Designing an antibody Fv against KhpA

The target is KhpA, an RNA-binding protein from Chloroflexota, or possibly one domain of it.

Target sequence: MERIQEFVEYIVKSLVSDHEHVLINVSEEHNTVRVNVNVAQEDIGRVIGRKGRTVNSIRSLLRVLGAESGMRVELDIE

The site spans a helix carrying Q5, E9, Y10 and K13, an acidic, histidine-containing loop from S17 to V22, and the strand from L23 to S27.

Starting Fv: VH: QVQLQQSDAELVKPGASVKISCKASGYPYTKYYIHWVKQKPEQGLEWIGYITMETGITKYNEKFKGKATLTADKSSSTAYMQLNSLTSEDSAVYFCKMQGPGYWGQGTTLTVSS VL: DIVMTQSQKFMSTSLGNRVSVTCKASQNVFKSVAWFQQKPGQSPKTLIYSATRRASGVPDRFTGSGSGTDFTLTINNVQSEDLAEYFCQQGFLPPWTFGGGTKLEIK

Folding the sequences together gives this model.
């Protein structure tokens, strides 16, 4: 949980211009880790990337991290 | 209007523990972090750590690991910081700060004396 | 740890003047810098976040600039209520360190 929090926080802060409004909330329910990412509205496009390439890359990395612990990881950008 | 209300000043003996509270009011969301900051008289500010109010995840400055323990009660919108094994070096004003909207608590003065 | 250096500990100015407070990061922090005002006996107040953005309710005579390693808080038309200490803080890599502060005196 804490590793996923730290990882996503670092990646998202590396992508956005408004670090003060980066809020990462990680929770676990059964075998699923839910990662909720809030950023300033102007930064949403930076996190998603062209054709969703950036957010999908983040999801791929999270899937690998989750698999090592037998967990499914879901990522939502709001 | 958003307020962070901290608990009252504490006077304690060396070796004791103290638990400082920080209650948020007037803010309708739970997806914020509470940061804790130490300020000694005539010295700068030191970041202690944060807690995510929604999910209870903590992060600490390595300097404060073992000294500070951060907890939260989401239902009362209250964050807590416990300081253990107090010494005179822990005498300071401690602030909480809300990440996101950027509000600060009024500060809690801790005095550790023999 | 990223060191935030405010090279001037004290500054003195007159009402109506323009003053600039500087802050230097020991490594690139992009625009992840905040500025705080602390008046004597009070808690800090957020003035600037993300290097250039004013917090709600902050007068437009406060402006922030810079990116990377060099950051500046500028106070135009200094008022008597600006008697305070000013701190920068980086928010890029933990621990989120503060500068040592700059005390502004008004003649």
């Amino acid at each position: 949980m804490e590793r996923i929090q730290e990882f996503v926080e670092y990646i998202v802060k590396s992508l956005v211009s408004d670090h003060e409004h980066v809020l990462i909330n990680v929770s676990e329910e059964h075998n699923t880790v839910r990662v909720n990412v809030n950023v300033a509205q102007e930064d949403i496009g930076r996190v998603i990337g062209r054709k969703g390439r950036t957010v999908n890359s983040i999801r791929s990395l999270l899937r690998v991290l989750g698999a090592e612990s037998g967990m499914r990881v879901e990522l939502d950008i709001e | 209007q958003v307020q962070l209300q901290q608990s009252d000043a504490e006077l304690v003996k060396p070796g004791a523990s103290v638990k400082i509270s920080c209650k948020a009011s007037g803010y309708p969301y739970t997806k914020y972090y509470i940061h804790w900051v130490k300020q000694k008289p005539e010295q700068g500010l030191e970041w202690i750590g944060y807690i995510t109010m929604e999910t209870g995840i903590t992060k600490y400055n390595e300097k404060f690991k073992g000294k500070a323990t951060l907890t939260a009660d989401k239902s009362s919108s209250t964050a807590y910081m416990q300081l253990n094994s107090l010494t005179s070096e822990d005498s300071a004003v401690y602030f909480c700060k809300m990440q996101g909207p950027g509000y600060w608590g009024q500060g809690t003065t801790l005095t550790v004396s023999s | 740890d990223i060191v935030m250096t405010q090279s001037q500990k004290f500054m003195s100015t007159s009402l109506g003047n323009r003053v600039s407070v500087t802050c230097k990061a020991s490594q690139n922090v992009f625009k992840s810098v905040a500025w705080f005002q602390q008046k004597p006996g009070q808690s800090p107040k957020t003035l600037i976040y993300s290097a250039t953005r004013r917090a709600s309710g902050v007068p437009d005579r406060f402006t922030g600039s810079g990116s990377g390693t060099d950051f500046t808080l500028t106070i135009n038309n200094v008022q008597s209520e600006d008697l305070a200490e000013y701190f920068c803080q980086q928010g890029f890599l933990p621990p989120w360190t503060f500068g040592g502060g700059t005390k502004l005196e008004i003649k």

Binder residues are marked HC for heavy chain or LC for light chain, numbered sequentially along each; unmarked residues belong to the target. Structures and the score that ranks them are computed, not measured in a laboratory. Each variant is compared with the baseline, the best design so far.

1. We begin with HC I57A and LC S50D. HC I57 rests against M1, E2 and Q5, while LC S50 hydrogen-bonds to D18 and the H19 backbone. Predicted affinity falls sharply, and we keep the starting design. No reliable binding mode emerges, but plausibly alanine removes packing while aspartate repels D18.

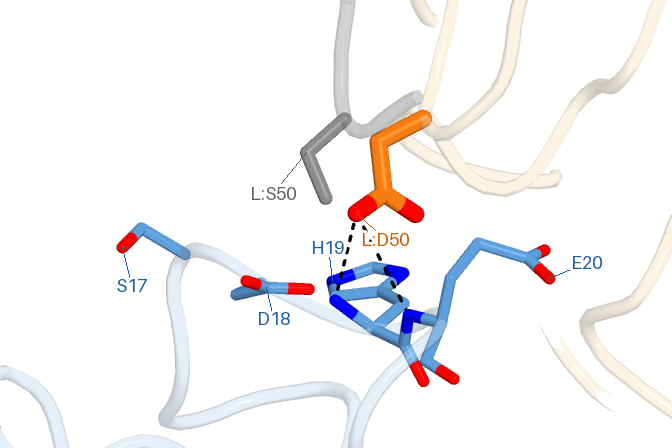
LC S50D beside S17, D18, H19 and E20, with the old side chain gray, the new one orange and target residues blue. Each close-up shows one of several predicted models, with close polar atoms joined by dashes; the text follows the consensus of the predictions, so the two can differ.

2. Next come HC G100K and HC G102K. The HC G100 backbone hydrogen-bonds to E20 and H21; HC G102 only grazes E20. This variant is far inferior by the score and is dropped. Its placement is uncertain. Lysines might complement an acidic loop, but long side chains may not fit where the backbone approaches so closely.

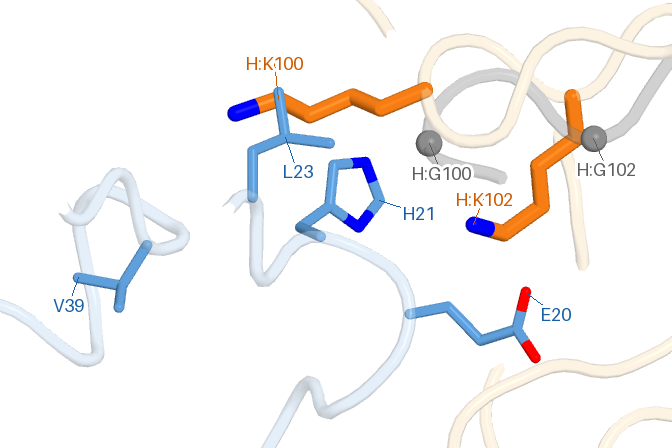
HC G100K and HC G102K near E20, H21 and L23.

3. HC I57Y enlarges the residue lying on M1, E2 and Q5, and HC Q99D replaces a glutamine touching E20, L23 and the V22 backbone. We expect a much weaker binder, so the baseline stands. There is no dependable complex to inspect, though aspartate could bring an unfavorable charge near E20.

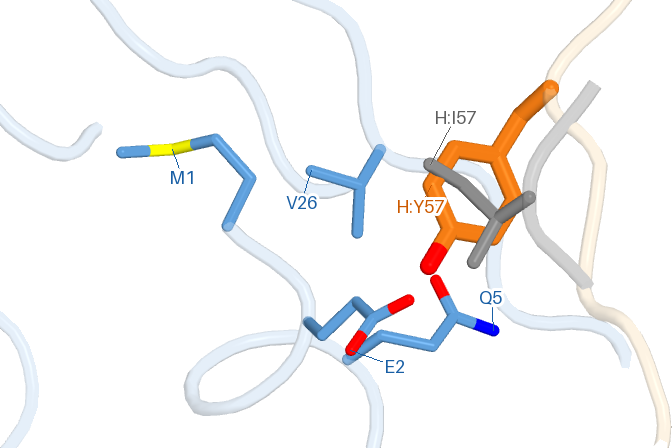
HC I57Y with M1, E2, Q5 and V26.

4. LC S32A removes a hydroxyl bonded to H19, and LC R53K changes the salt-bridge partner of E42. Predicted affinity rises, and both mutations enter the baseline. Alanine still lies against H19, lysine keeps the salt bridge and adds packing on D18, and LC F92 reaches S14. A closer fit around the loop may outweigh the lost hydrogen bond.

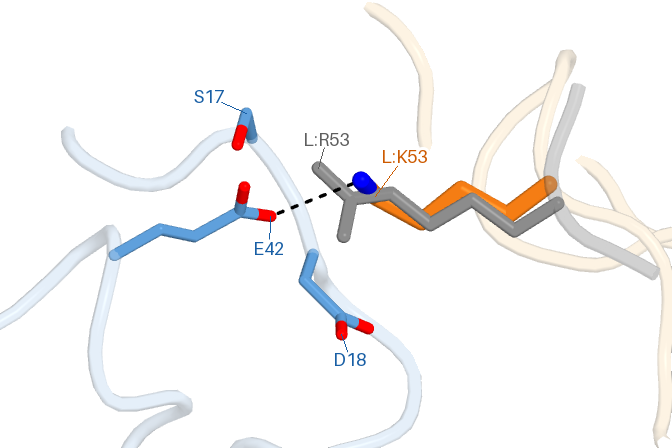
LC R53K with S17, D18 and E42.

5. HC I57Y returns, now paired with LC F30R. In this baseline the isoleucine touches Q5, and the phenylalanine brushes S14 and H19. The pair is superior by the score and is carried forward. Tyrosine covers E2 and Q5, while arginine remains peripheral; HC Y33 and HC T55 lose hydrogen bonds. Broader packing or added positive charge could explain the gain. Since tyrosine is tolerated here, HC Q99D becomes the likelier cause in variant 3.

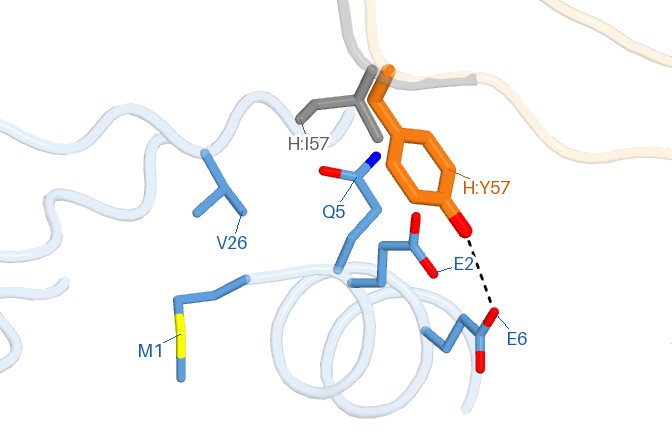
HC I57Y against M1, E2, Q5, E6 and V26.

6. Now consider HC G100P and LC W96Y. The glycine backbone bonds to E20, and the tryptophan leans on E9. Together they are predicted to stabilize the complex, and both are kept. Proline nestles against E20, H21 and L23, and tyrosine hydrogen-bonds to K13, although salt bridges to E6 and E20 disappear. The compact ring probably adds contact while stiffening CDR-H3, but its contribution is not isolated.

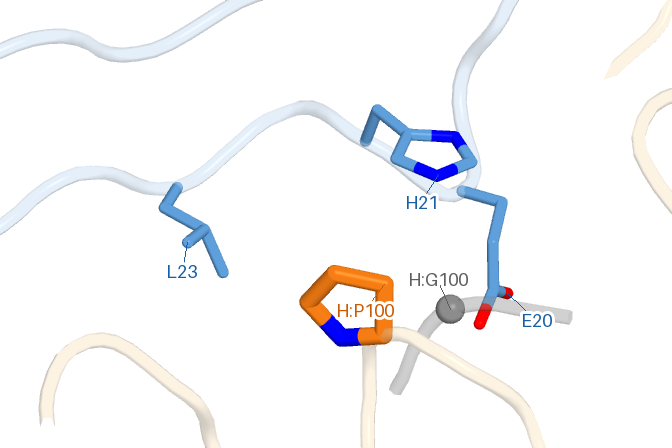
HC G100P beside E20, H21 and L23.

7. HC P100K and LC Y96D put charges in place of that proline packing and that bond to K13. Predicted affinity is lower, leaving the baseline unchanged. Lysine touches only H21, and aspartate finds no lasting partner. As in variant 2, lysine seems poorly shaped for HC position 100.

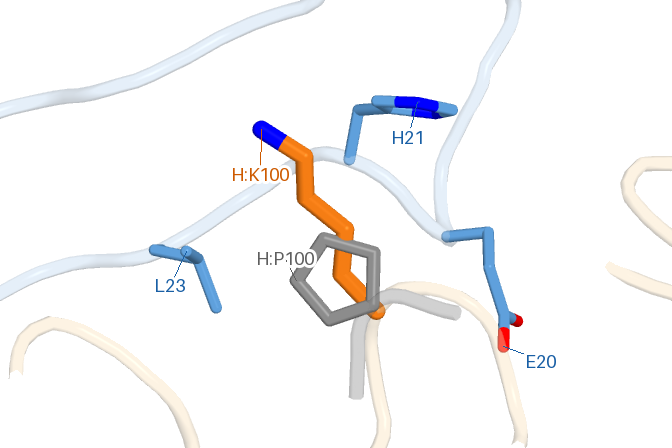
HC P100K with E20, H21 and L23.

8. HC Y57L replaces the ring now resting on Q5 and V26, while HC P100I replaces the one on E20, H21 and L23. The variant is far inferior by the score and is set aside. Leucine retains those contacts and adds M1, isoleucine misses L23, and HC K59 trades Q5 and E9 for E6. These shifts hardly explain so large a drop; lost proline rigidity may contribute.

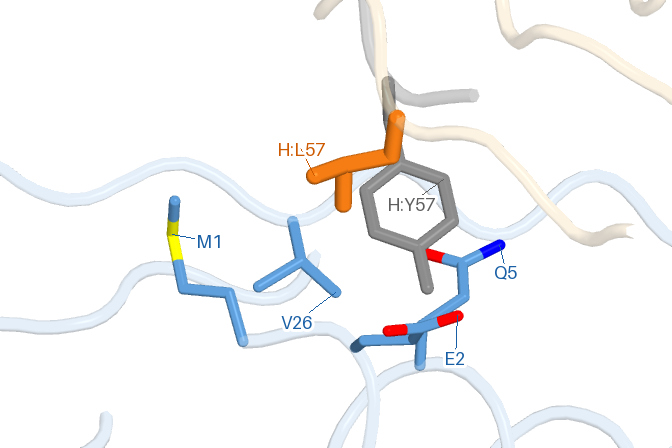
HC Y57L among M1, E2, Q5 and V26.

9. LC K31Q alters a residue skimming S17 and H19, and LC Y96M removes the hydroxyl bonded to K13. Predicted affinity is essentially unchanged, and neither mutation is adopted. Glutamine stays marginal and methionine only brushes K13, suggesting that the tyrosine hydrogen bond is dispensable.

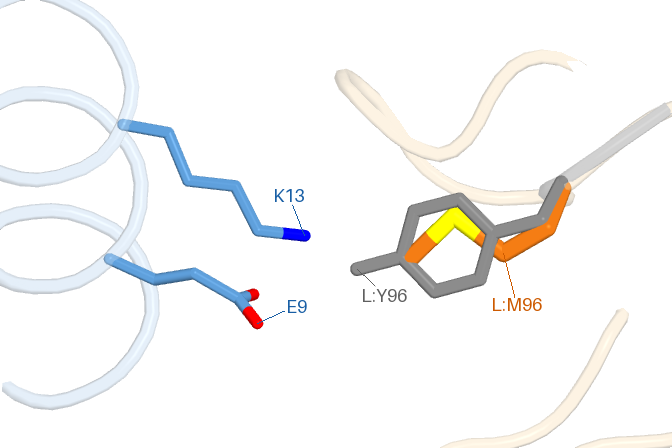
LC Y96M near E9 and K13.

10. We turn to HC T52N and HC Y57S. The threonine lightly touches I24 and N25; the tyrosine covers Q5 and V26. This is expected to be a weaker binder, so it is not kept. Asparagine bonds to N25, but serine makes no persistent contact, and hydrogen bonds from HC K31 to N36 and HC T55 to V26 vanish. The new bond apparently cannot repay these losses.

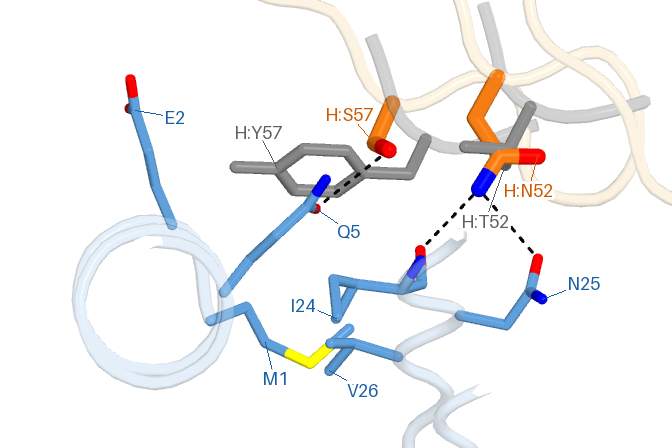
HC Y57S and HC T52N with Q5, I24, N25 and V26.

11. HC Y33M and HC Q99F replace two backbone partners: the tyrosine bonds to I24 and lies on L23, and the glutamine bonds to E20 and V22. Predicted affinity falls steeply, and the baseline holds. The new side chains still pack on L23 and E20, but those hydrogen bonds are gone. Exposed backbone probably needs polar partners, which hydrophobic bulk cannot supply.

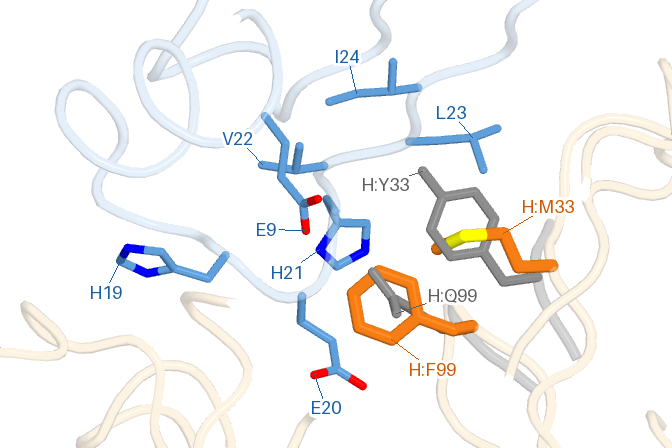
HC Q99F and HC Y33M along E20, V22, L23 and I24.

12. HC Q99H revisits the glutamine bonded to E20 and V22, alongside LC K31Q at the fringe of S17 and H19. The pair is predicted to destabilize the complex and is discarded. Histidine keeps the E20 backbone bond but loses V22, and HC Y50 and HC K59 release E9. LC K31Q appeared harmless in variant 9, which points to the histidine.

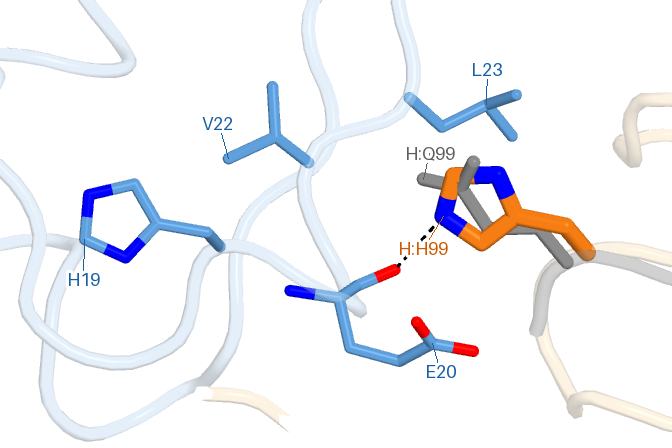
HC Q99H beside H19, E20, V22 and L23.

13. LC K53Y changes the lysine touching D18 and pairing with E42; LC F92D changes the ring lying on Y10 and K13. Predicted affinity is lower, and we retain the baseline. Tyrosine hydrogen-bonds to S17 and E42, while aspartate scarcely reaches K13. Losing either the salt bridge or the aromatic packing could be responsible.

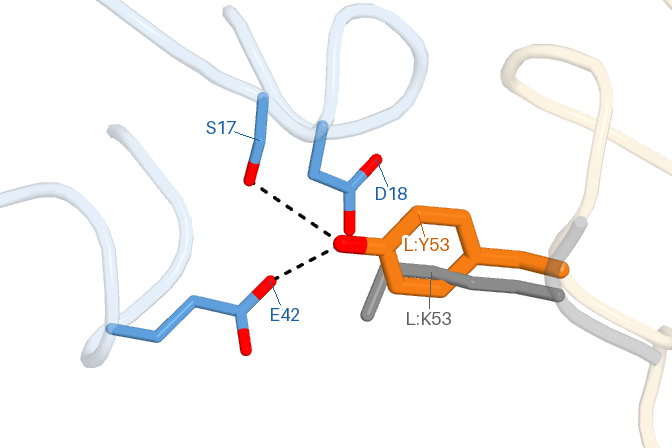
LC K53Y with S17, D18 and E42.

14. HC Y57K swaps out the ring on Q5 and V26, and LC S50E lengthens the serine bonded to D18 and the loop backbone. The variant is inferior by the score and goes no further. Lysine keeps only V26. Glutamate bonds to H19 but places its negative charge near D18, so repulsion may contribute, as suspected in variant 1.

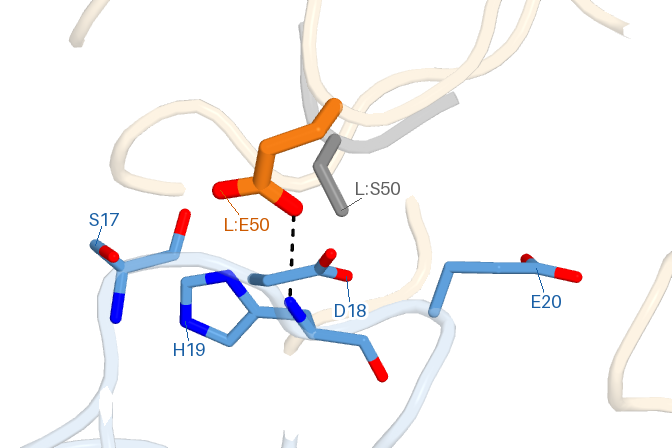
LC S50E against S17, D18, H19 and E20.

15. LC R30G removes a side chain grazing Y10, K13, S14 and H19, and LC L93Y enlarges one just reaching Y10. Predicted affinity is about the same, so the baseline stays. Glycine makes no sustained contact, while tyrosine settles on Y10. Either both positions are permissive or the effects cancel.

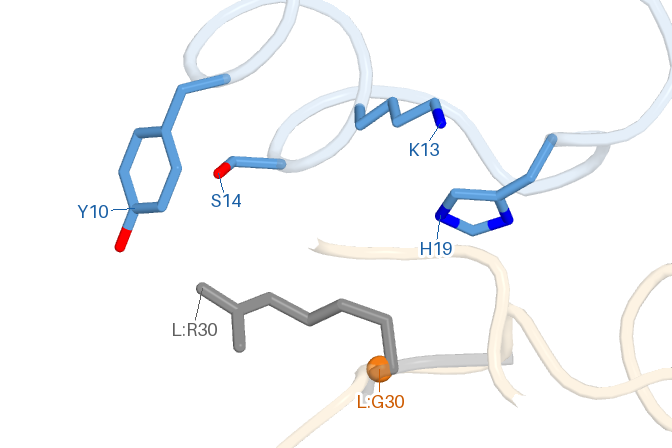
LC R30G near Y10, K13, S14 and H19.

The best design is variant 6, which carries HC I57Y and G100P with LC F30R, S32A, R53K and W96Y. Its modelled interface is confident, and its predicted affinity is far higher than at the start.

Final Fv: VH: QVQLQQSDAELVKPGASVKISCKASGYPYTKYYIHWVKQKPEQGLEWIGYITMETGYTKYNEKFKGKATLTADKSSSTAYMQLNSLTSEDSAVYFCKMQPPGYWGQGTTLTVSS VL: DIVMTQSQKFMSTSLGNRVSVTCKASQNVRKAVAWFQQKPGQSPKTLIYSATKRASGVPDRFTGSGSGTDFTLTINNVQSEDLAEYFCQQGFLPPYTFGGGTKLEIK

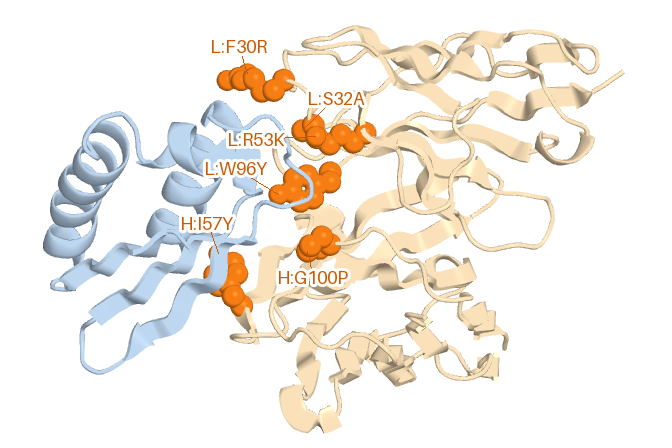
The final complex, with the target pale blue, the binder pale orange and side chains that differ from the start as orange spheres.

So what does KhpA want? Mutations came in pairs, making individual assignments tentative. At the loop and strand, the predictions favor polar partners for the backbone: HC Q99 for E20 and V22, HC Y33 for I24, and a small, neutral LC S50 beside D18. They favor proline at HC 100 against E20, H21 and L23, alanine at LC 32 against H19, and a positive charge at LC 53 facing E42.

Along the helix, they favor aromatic rings, with HC Y57 on Q5 and nearby V26, and LC F92 on Y10 and K13. HC Y50 and HC K59 supply polar contacts to Q5 and E9. LC 30, 31 and 93 look more forgiving, and LC 96 accepts tyrosine or methionine. The predictions argue against acids near D18 and E20, lysine or isoleucine at HC 100, small side chains at HC 57, and trading backbone hydrogen bonds for hydrophobic bulk.